Client: Which surface does this 87-residue minibinder cover on its target, a helix-turn-helix transcriptional regulator from Burkholderiaceae?

Target: MLFPIIAATLGKRELDVLRLVAAGLTSKEIGKKLKISPRTVSKHRENLMRKLQIHDMAGLLRIANSLR

Starting binder: SPPEIAIIVQGDEPMTASQEGNTLTIRYAGEEFSVSLDENPEAALEELARRIAERLNVKVLVLINGVVIEVHSDEDGRLVIRVVREQ

Consultant: It covers the target's extended N-terminal segment, from Met1 to Leu10, and parts of the nearby helices. The binder's first strand pairs with that segment through backbone hydrogen bonds. All structures and binding effects here are predictions, and none is measured.

Client: Each trial builds on the best so far, the working design. What comes of changing binder glutamate 13 to aspartate, lysine 59 to leucine and glutamate 86 to glutamine?

Consultant: The modelled interface improves, and this becomes the working design. Binder Leu59 still rests against target Leu15 but no longer puts a positive charge near target Arg19, which may relieve repulsion. Binder Gln86 meets target Ser66 more fully, and binder Asp13 keeps the backbone hydrogen bond to target Thr9. No single change can be given the credit.

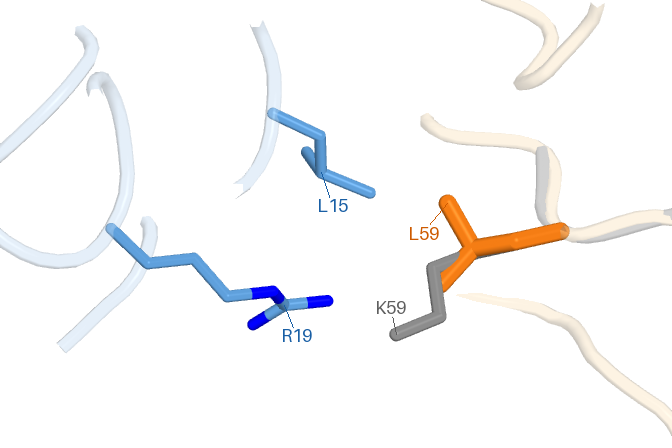
Binder lysine 59 to leucine is overlaid near target Leu15 and Arg19, with the old side chain gray, the new orange and the target blue. Dashes in these pictures mark polar contacts in a single prediction; the text goes by what most predictions agree on, which may be fewer bonds.

Client: What about proline 2 to tyrosine, glycine 11 to histidine and leucine 59 to tryptophan?

Consultant: The predicted effect is negative, so they are dropped. Binder Trp59 reaches target Arg19 as well as Leu15, binder His11 keeps the backbone bond to target Leu10, and binder Tyr2 finds no lasting partner. These contacts do not explain the decline.

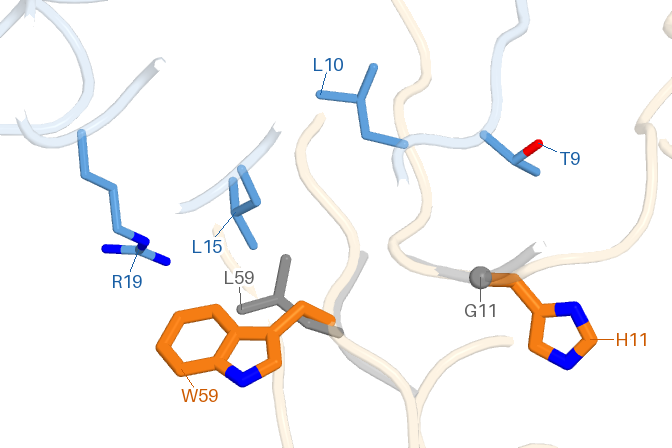
Binder glycine 11 to histidine and leucine 59 to tryptophan appear with target Thr9, Leu10, Leu15 and Arg19.

Client: And methionine 15 to valine?

Consultant: It is predicted to be tolerated, with no gain, so methionine stays. Both side chains lie against target Ala7 and Ala8 from a binder loop, and valine's extra contact with target Thr9 brings no evident benefit.

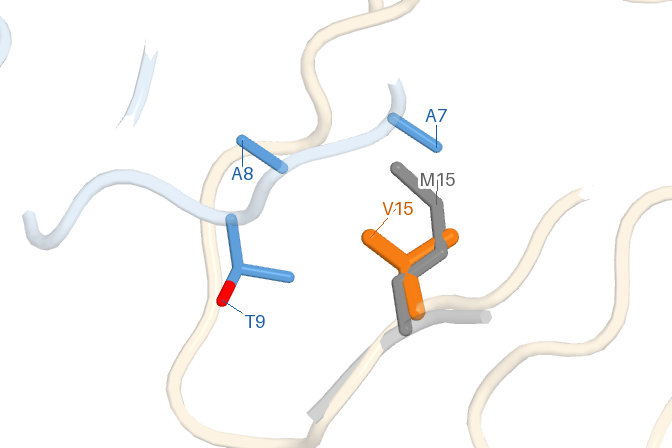
Binder methionine 15 to valine is shown beside target Ala7, Ala8 and Thr9.

Client: How does alanine 6 to isoleucine fare, in the first strand?

Consultant: It is predicted to be strongly advantageous and joins the working design. The alanine only grazes target Ile6, whereas the isoleucine nestles against target Ile6 and Ile63. The larger hydrophobic side chain probably fills space between the target's strand and helix. Binder Pro2 also gains contact with target Met1 and Phe3.

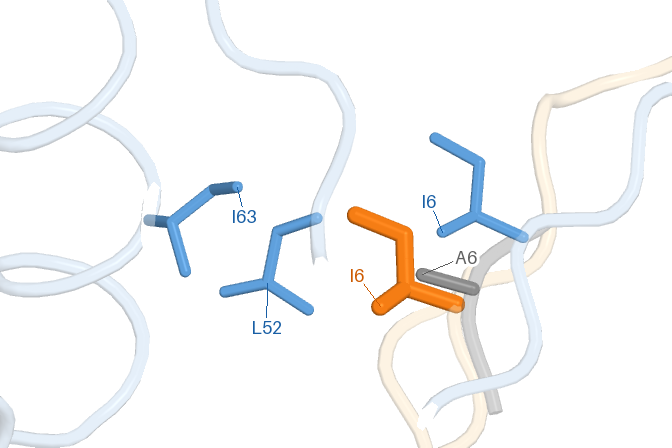
Binder alanine 6 to isoleucine is shown among target Ile6, Leu52 and Ile63.

Client: What follows from methionine 15 to proline, glutamine 19 to leucine and glutamine 86 to glutamate?

Consultant: The modelled interface deteriorates sharply, and none is kept. Binder Leu19 still touches target Ile5 but loses target Leu2 and Phe3, including a hydrogen bond to the Phe3 backbone that leucine's side chain cannot make. Binder Glu86 loses the bond to the backbone of target Asn65, while binder Pro15 keeps methionine's partners. Binder Pro2 and Leu37 also let go of target Phe3. A loosened hold on the N-terminus is plausible, though the changes cannot be separated.

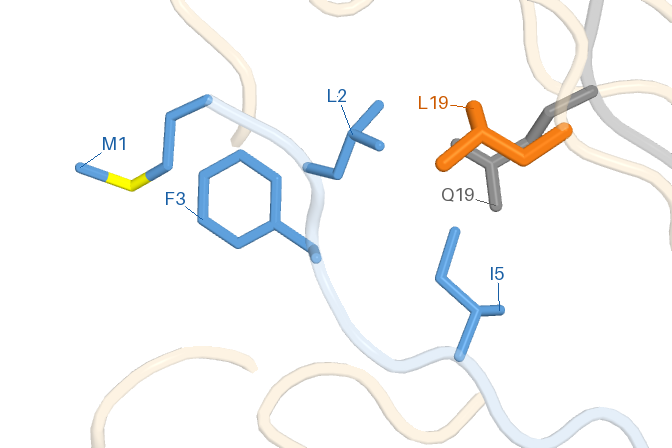
Binder glutamine 19 to leucine appears with target Met1, Leu2, Phe3 and Ile5.

Client: What does glycine 11 to serine do?

Consultant: The predicted effect is neutral, so glycine remains. Serine preserves the backbone bond to target Leu10 and adds contact with target Thr9, suggesting that this loop has room for a small side chain.

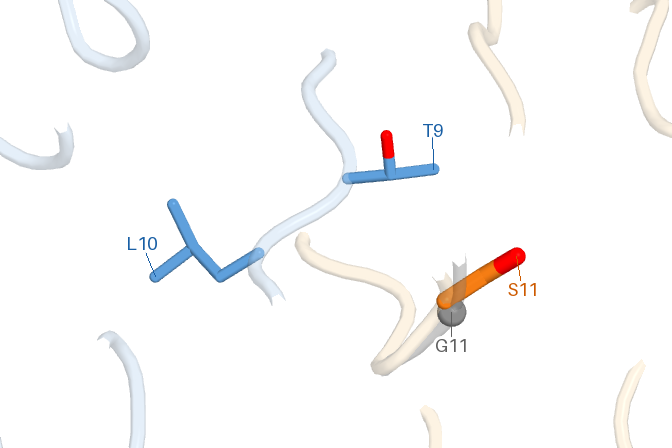
Binder glycine 11 to serine is drawn beside target Thr9 and Leu10.

Client: And glutamine 10 to glutamate?

Consultant: The variant is about as likely to bind, by the model, and is not adopted. Either side chain leans on target Leu15 from the first strand, so their shared shape may matter more than charge.

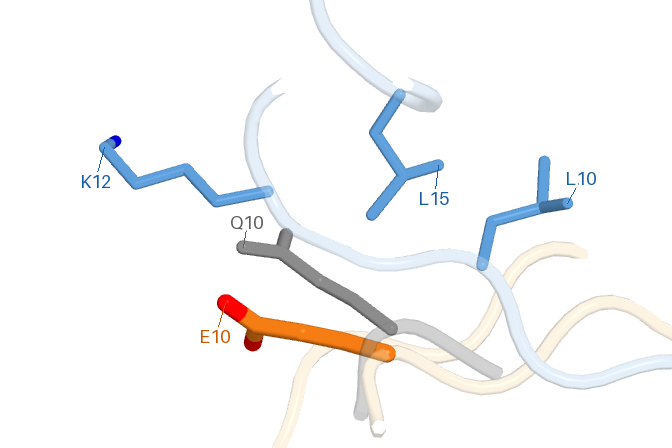
Binder glutamine 10 to glutamate is shown near target Leu10, Lys12 and Leu15.

Client: In the same strand, what about isoleucine 5 to phenylalanine?

Consultant: That is predicted to be very damaging, so isoleucine stays. The phenylalanine still meets target Phe3 and Ile5, and the backbone pairing survives, but binder Pro2 loses target Met1 and Phe3. The ring may be too bulky for the target's N-terminus to settle around it.

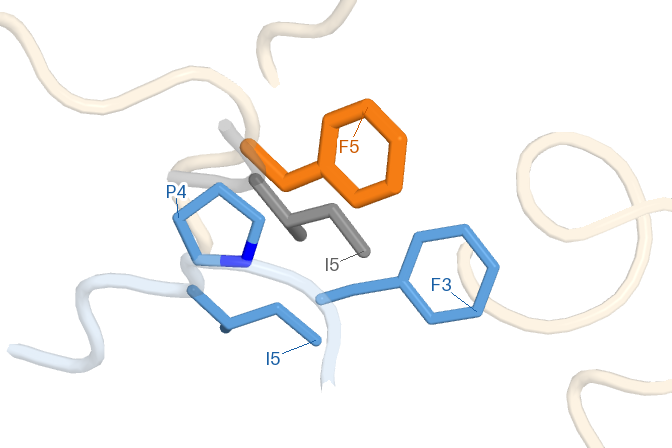
Binder isoleucine 5 to phenylalanine appears against target Phe3, Pro4 and Ile5.

Client: How does the trial of proline 41 to lysine turn out?

Consultant: The variant is less likely to bind, by the model, and is set aside. The proline, in the binder's first helix, touches target Phe3, while lysine makes no stable contact. Binder Pro2 and Pro3 lose that ring too, which suggests that a flexible, charged side chain disrupts its nonpolar surroundings.

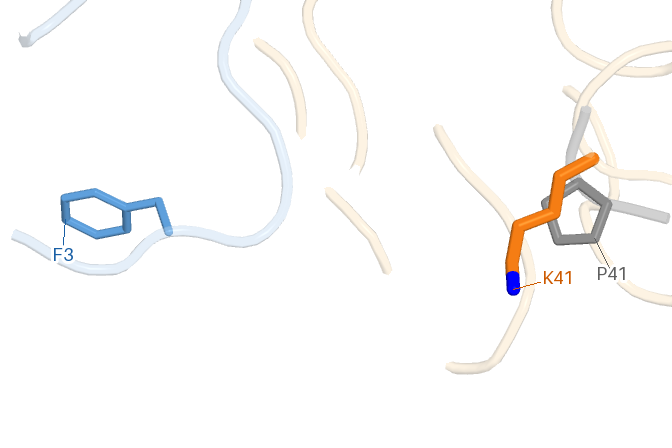
Binder proline 41 to lysine is drawn with target Phe3.

Client: And tyrosine 28 to phenylalanine, in the third strand?

Consultant: The modelled interface holds steady, and tyrosine is retained. Both rings lie against target Thr9, so the hydroxyl seems dispensable.

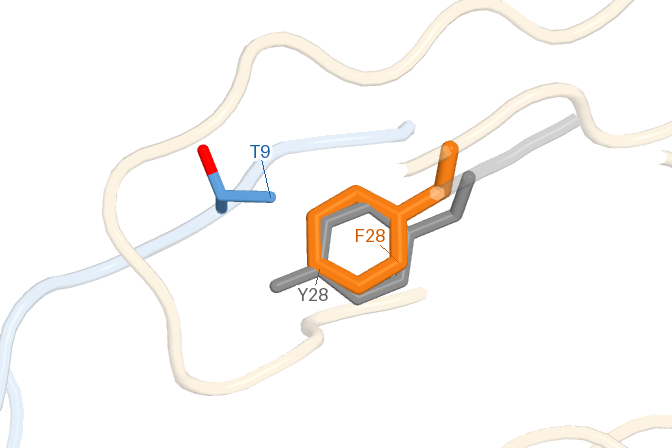
Binder tyrosine 28 to phenylalanine is shown next to target Thr9.

Client: What happens with methionine 15 to arginine, asparagine 22 to glutamate and leucine 37 to tyrosine?

Consultant: The predicted effect is strongly negative, and the working design stands. Binder Arg15 adds a hydrogen bond to the backbone of target Ala7, but binder Glu22 loses the one to target Met1. Binder Tyr37 gives up target Phe3 and only brushes target Ile5, and binder Pro2 and Pro3 also release the N-terminus. Those losses may outweigh the new bond, although no change is tested alone.

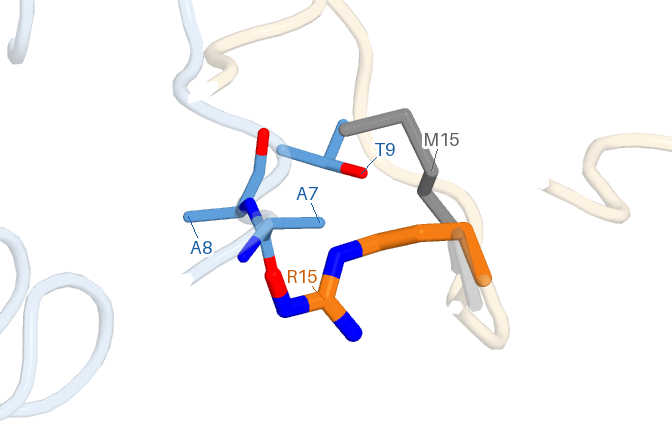
Binder methionine 15 to arginine appears beside target Ala7, Ala8 and Thr9.

Client: What about serine 18 to glutamate?

Consultant: It is predicted to be tolerated, without an advantage, so serine stays. Neither residue engages the target from this spot on the second strand, which probably accounts for the indifference.

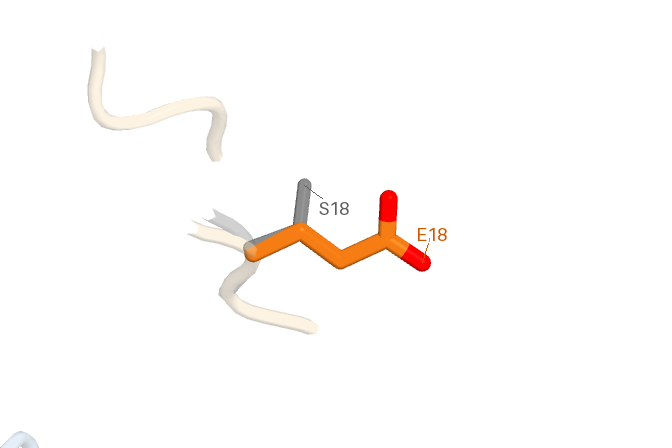
Binder serine 18 to glutamate is shown with no target residue near enough to draw.

Client: And glutamate 4 to glutamine?

Consultant: The predicted effect is negligible, and glutamate remains. This loop residue rests on target Pro4 either way, a contact that appears not to need the charge.

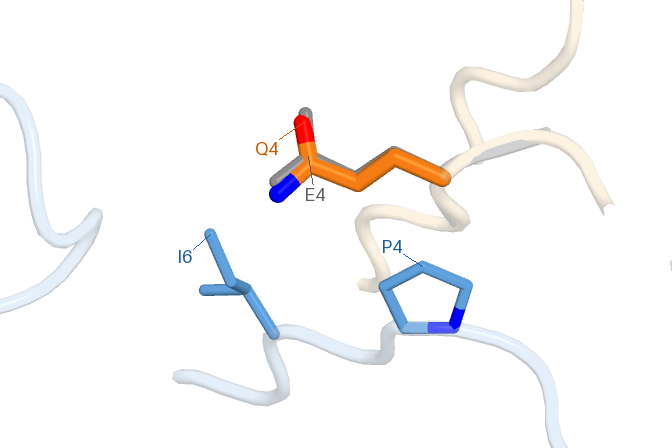
Binder glutamate 4 to glutamine is drawn near target Pro4 and Ile6.

Client: What does isoleucine 8 to alanine do in the first strand?

Consultant: The design becomes far less likely to bind, by the model, so isoleucine is kept. Isoleucine reaches target Leu10 and Leu52, whereas alanine touches target Ala8 and Leu10 and falls short of Leu52. Binder Ile6 switches from target Ile63 to Leu52, as though filling the vacancy, and binder Pro2 loses its hold. New contacts at the target's C-terminus apparently cannot replace the missing hydrophobic bulk.

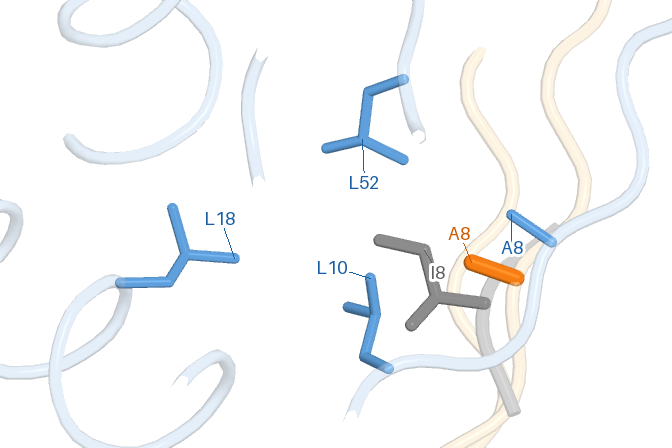
Binder isoleucine 8 to alanine appears among target Ala8, Leu10, Leu18 and Leu52.

Client: How about isoleucine 7 to arginine, glutamine 19 to asparagine and glutamine 86 to glutamate?

Consultant: Together they are predicted to be severely damaging and are discarded. The variant cannot be placed reliably on the target, so its contacts are unknown. In the working design, binder Ile7 pairs with the backbone of target Ile6 and Ala8, while binder Gln19 and Gln86 bond to the backbone of target Phe3 and Asn65, respectively. Disturbing any of these could contribute.

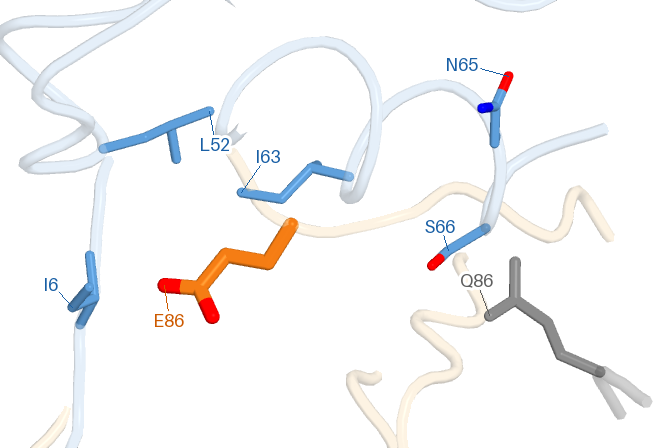
Binder glutamine 86 to glutamate, superimposed on the working design's pose, is shown with target Ile63, Asn65 and Ser66.

Client: What comes of valine 9 to glutamine, aspartate 12 to glycine and aspartate 13 to tryptophan?

Consultant: Binding is much less likely, by the model, and the working design is unchanged. Beforehand, binder Val9 pairs with target Ala8 and Leu10, binder Asp12 skims target Thr9 and Gly11, and binder Asp13 bonds to target Thr9. Afterwards, no trustworthy arrangement emerges, so the cause cannot be traced to one change.

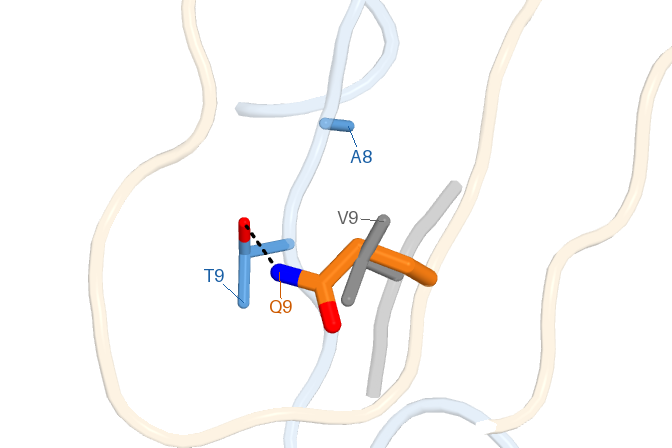
Binder valine 9 to glutamine is drawn beside target Ala8 and Thr9.

Client: And valine 9 to tyrosine, alone?

Consultant: The predicted effect is heavily negative, so valine stays. With valine, the backbone bonds to target Ala8 and Leu10; with tyrosine, the binder's whole placement is uncertain. A compact, beta-branched residue may support the pairing strand where a large ring does not fit, though the contacts cannot confirm this.

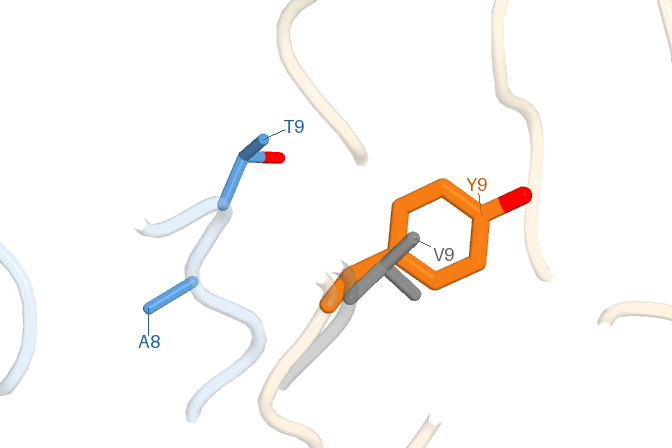
Binder valine 9 to tyrosine appears with target Ala8 and Thr9.

Client: Which design is best overall?

Consultant: It is the working design carrying alanine 6 to isoleucine, glutamate 13 to aspartate, lysine 59 to leucine and glutamate 86 to glutamine. By the model, it is far more likely to bind than the start, and its interface is predicted with confidence.

Its sequence: SPPEIIIIVQGDDPMTASQEGNTLTIRYAGEEFSVSLDENPEAALEELARRIAERLNVLVLVLINGVVIEVHSDEDGRLVIRVVRQQ

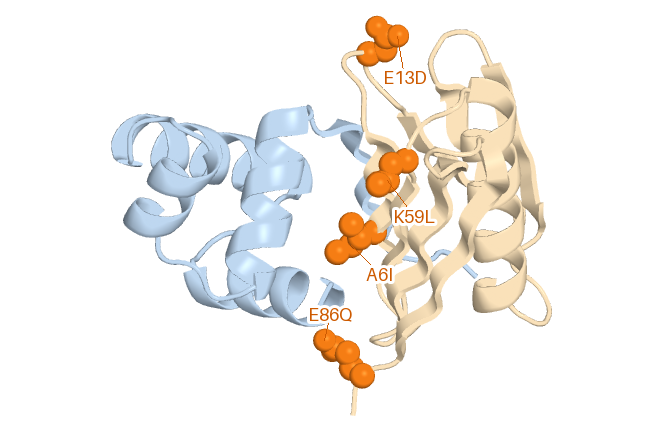
The whole final complex shows the target in pale blue, the binder in pale orange and the side chains that differ from the start as orange spheres.

Client: What does this target want from a binder?

Consultant: The predictions favor a strand paired along target Pro4 to Leu10, with branched hydrophobic side chains of the appropriate size. Binder Ile6 and Ile8 supply the bulk to reach target Ile63 and Leu52, and alanine serves much less well at either. Binder positions 5 and 9 favor isoleucine and valine over the aromatic residues tried.

Around target Phe3, the predictions favor nonpolar contact from binder Pro41, probably helped by binder Pro2, Pro3 and Leu37. Evidence from combined changes, which is less certain, supports amides at binder positions 19, 22 and 86 for bonding to the target's backbone, and leucine at binder position 59. Binder positions 4, 10, 11, 15, 18 and 28 each accept the single change tried there without gain. The things to avoid are crowding or hollowing out the pairing strand, loosening the hold on the target's N-terminus and, possibly, placing positive charge beside target Arg19.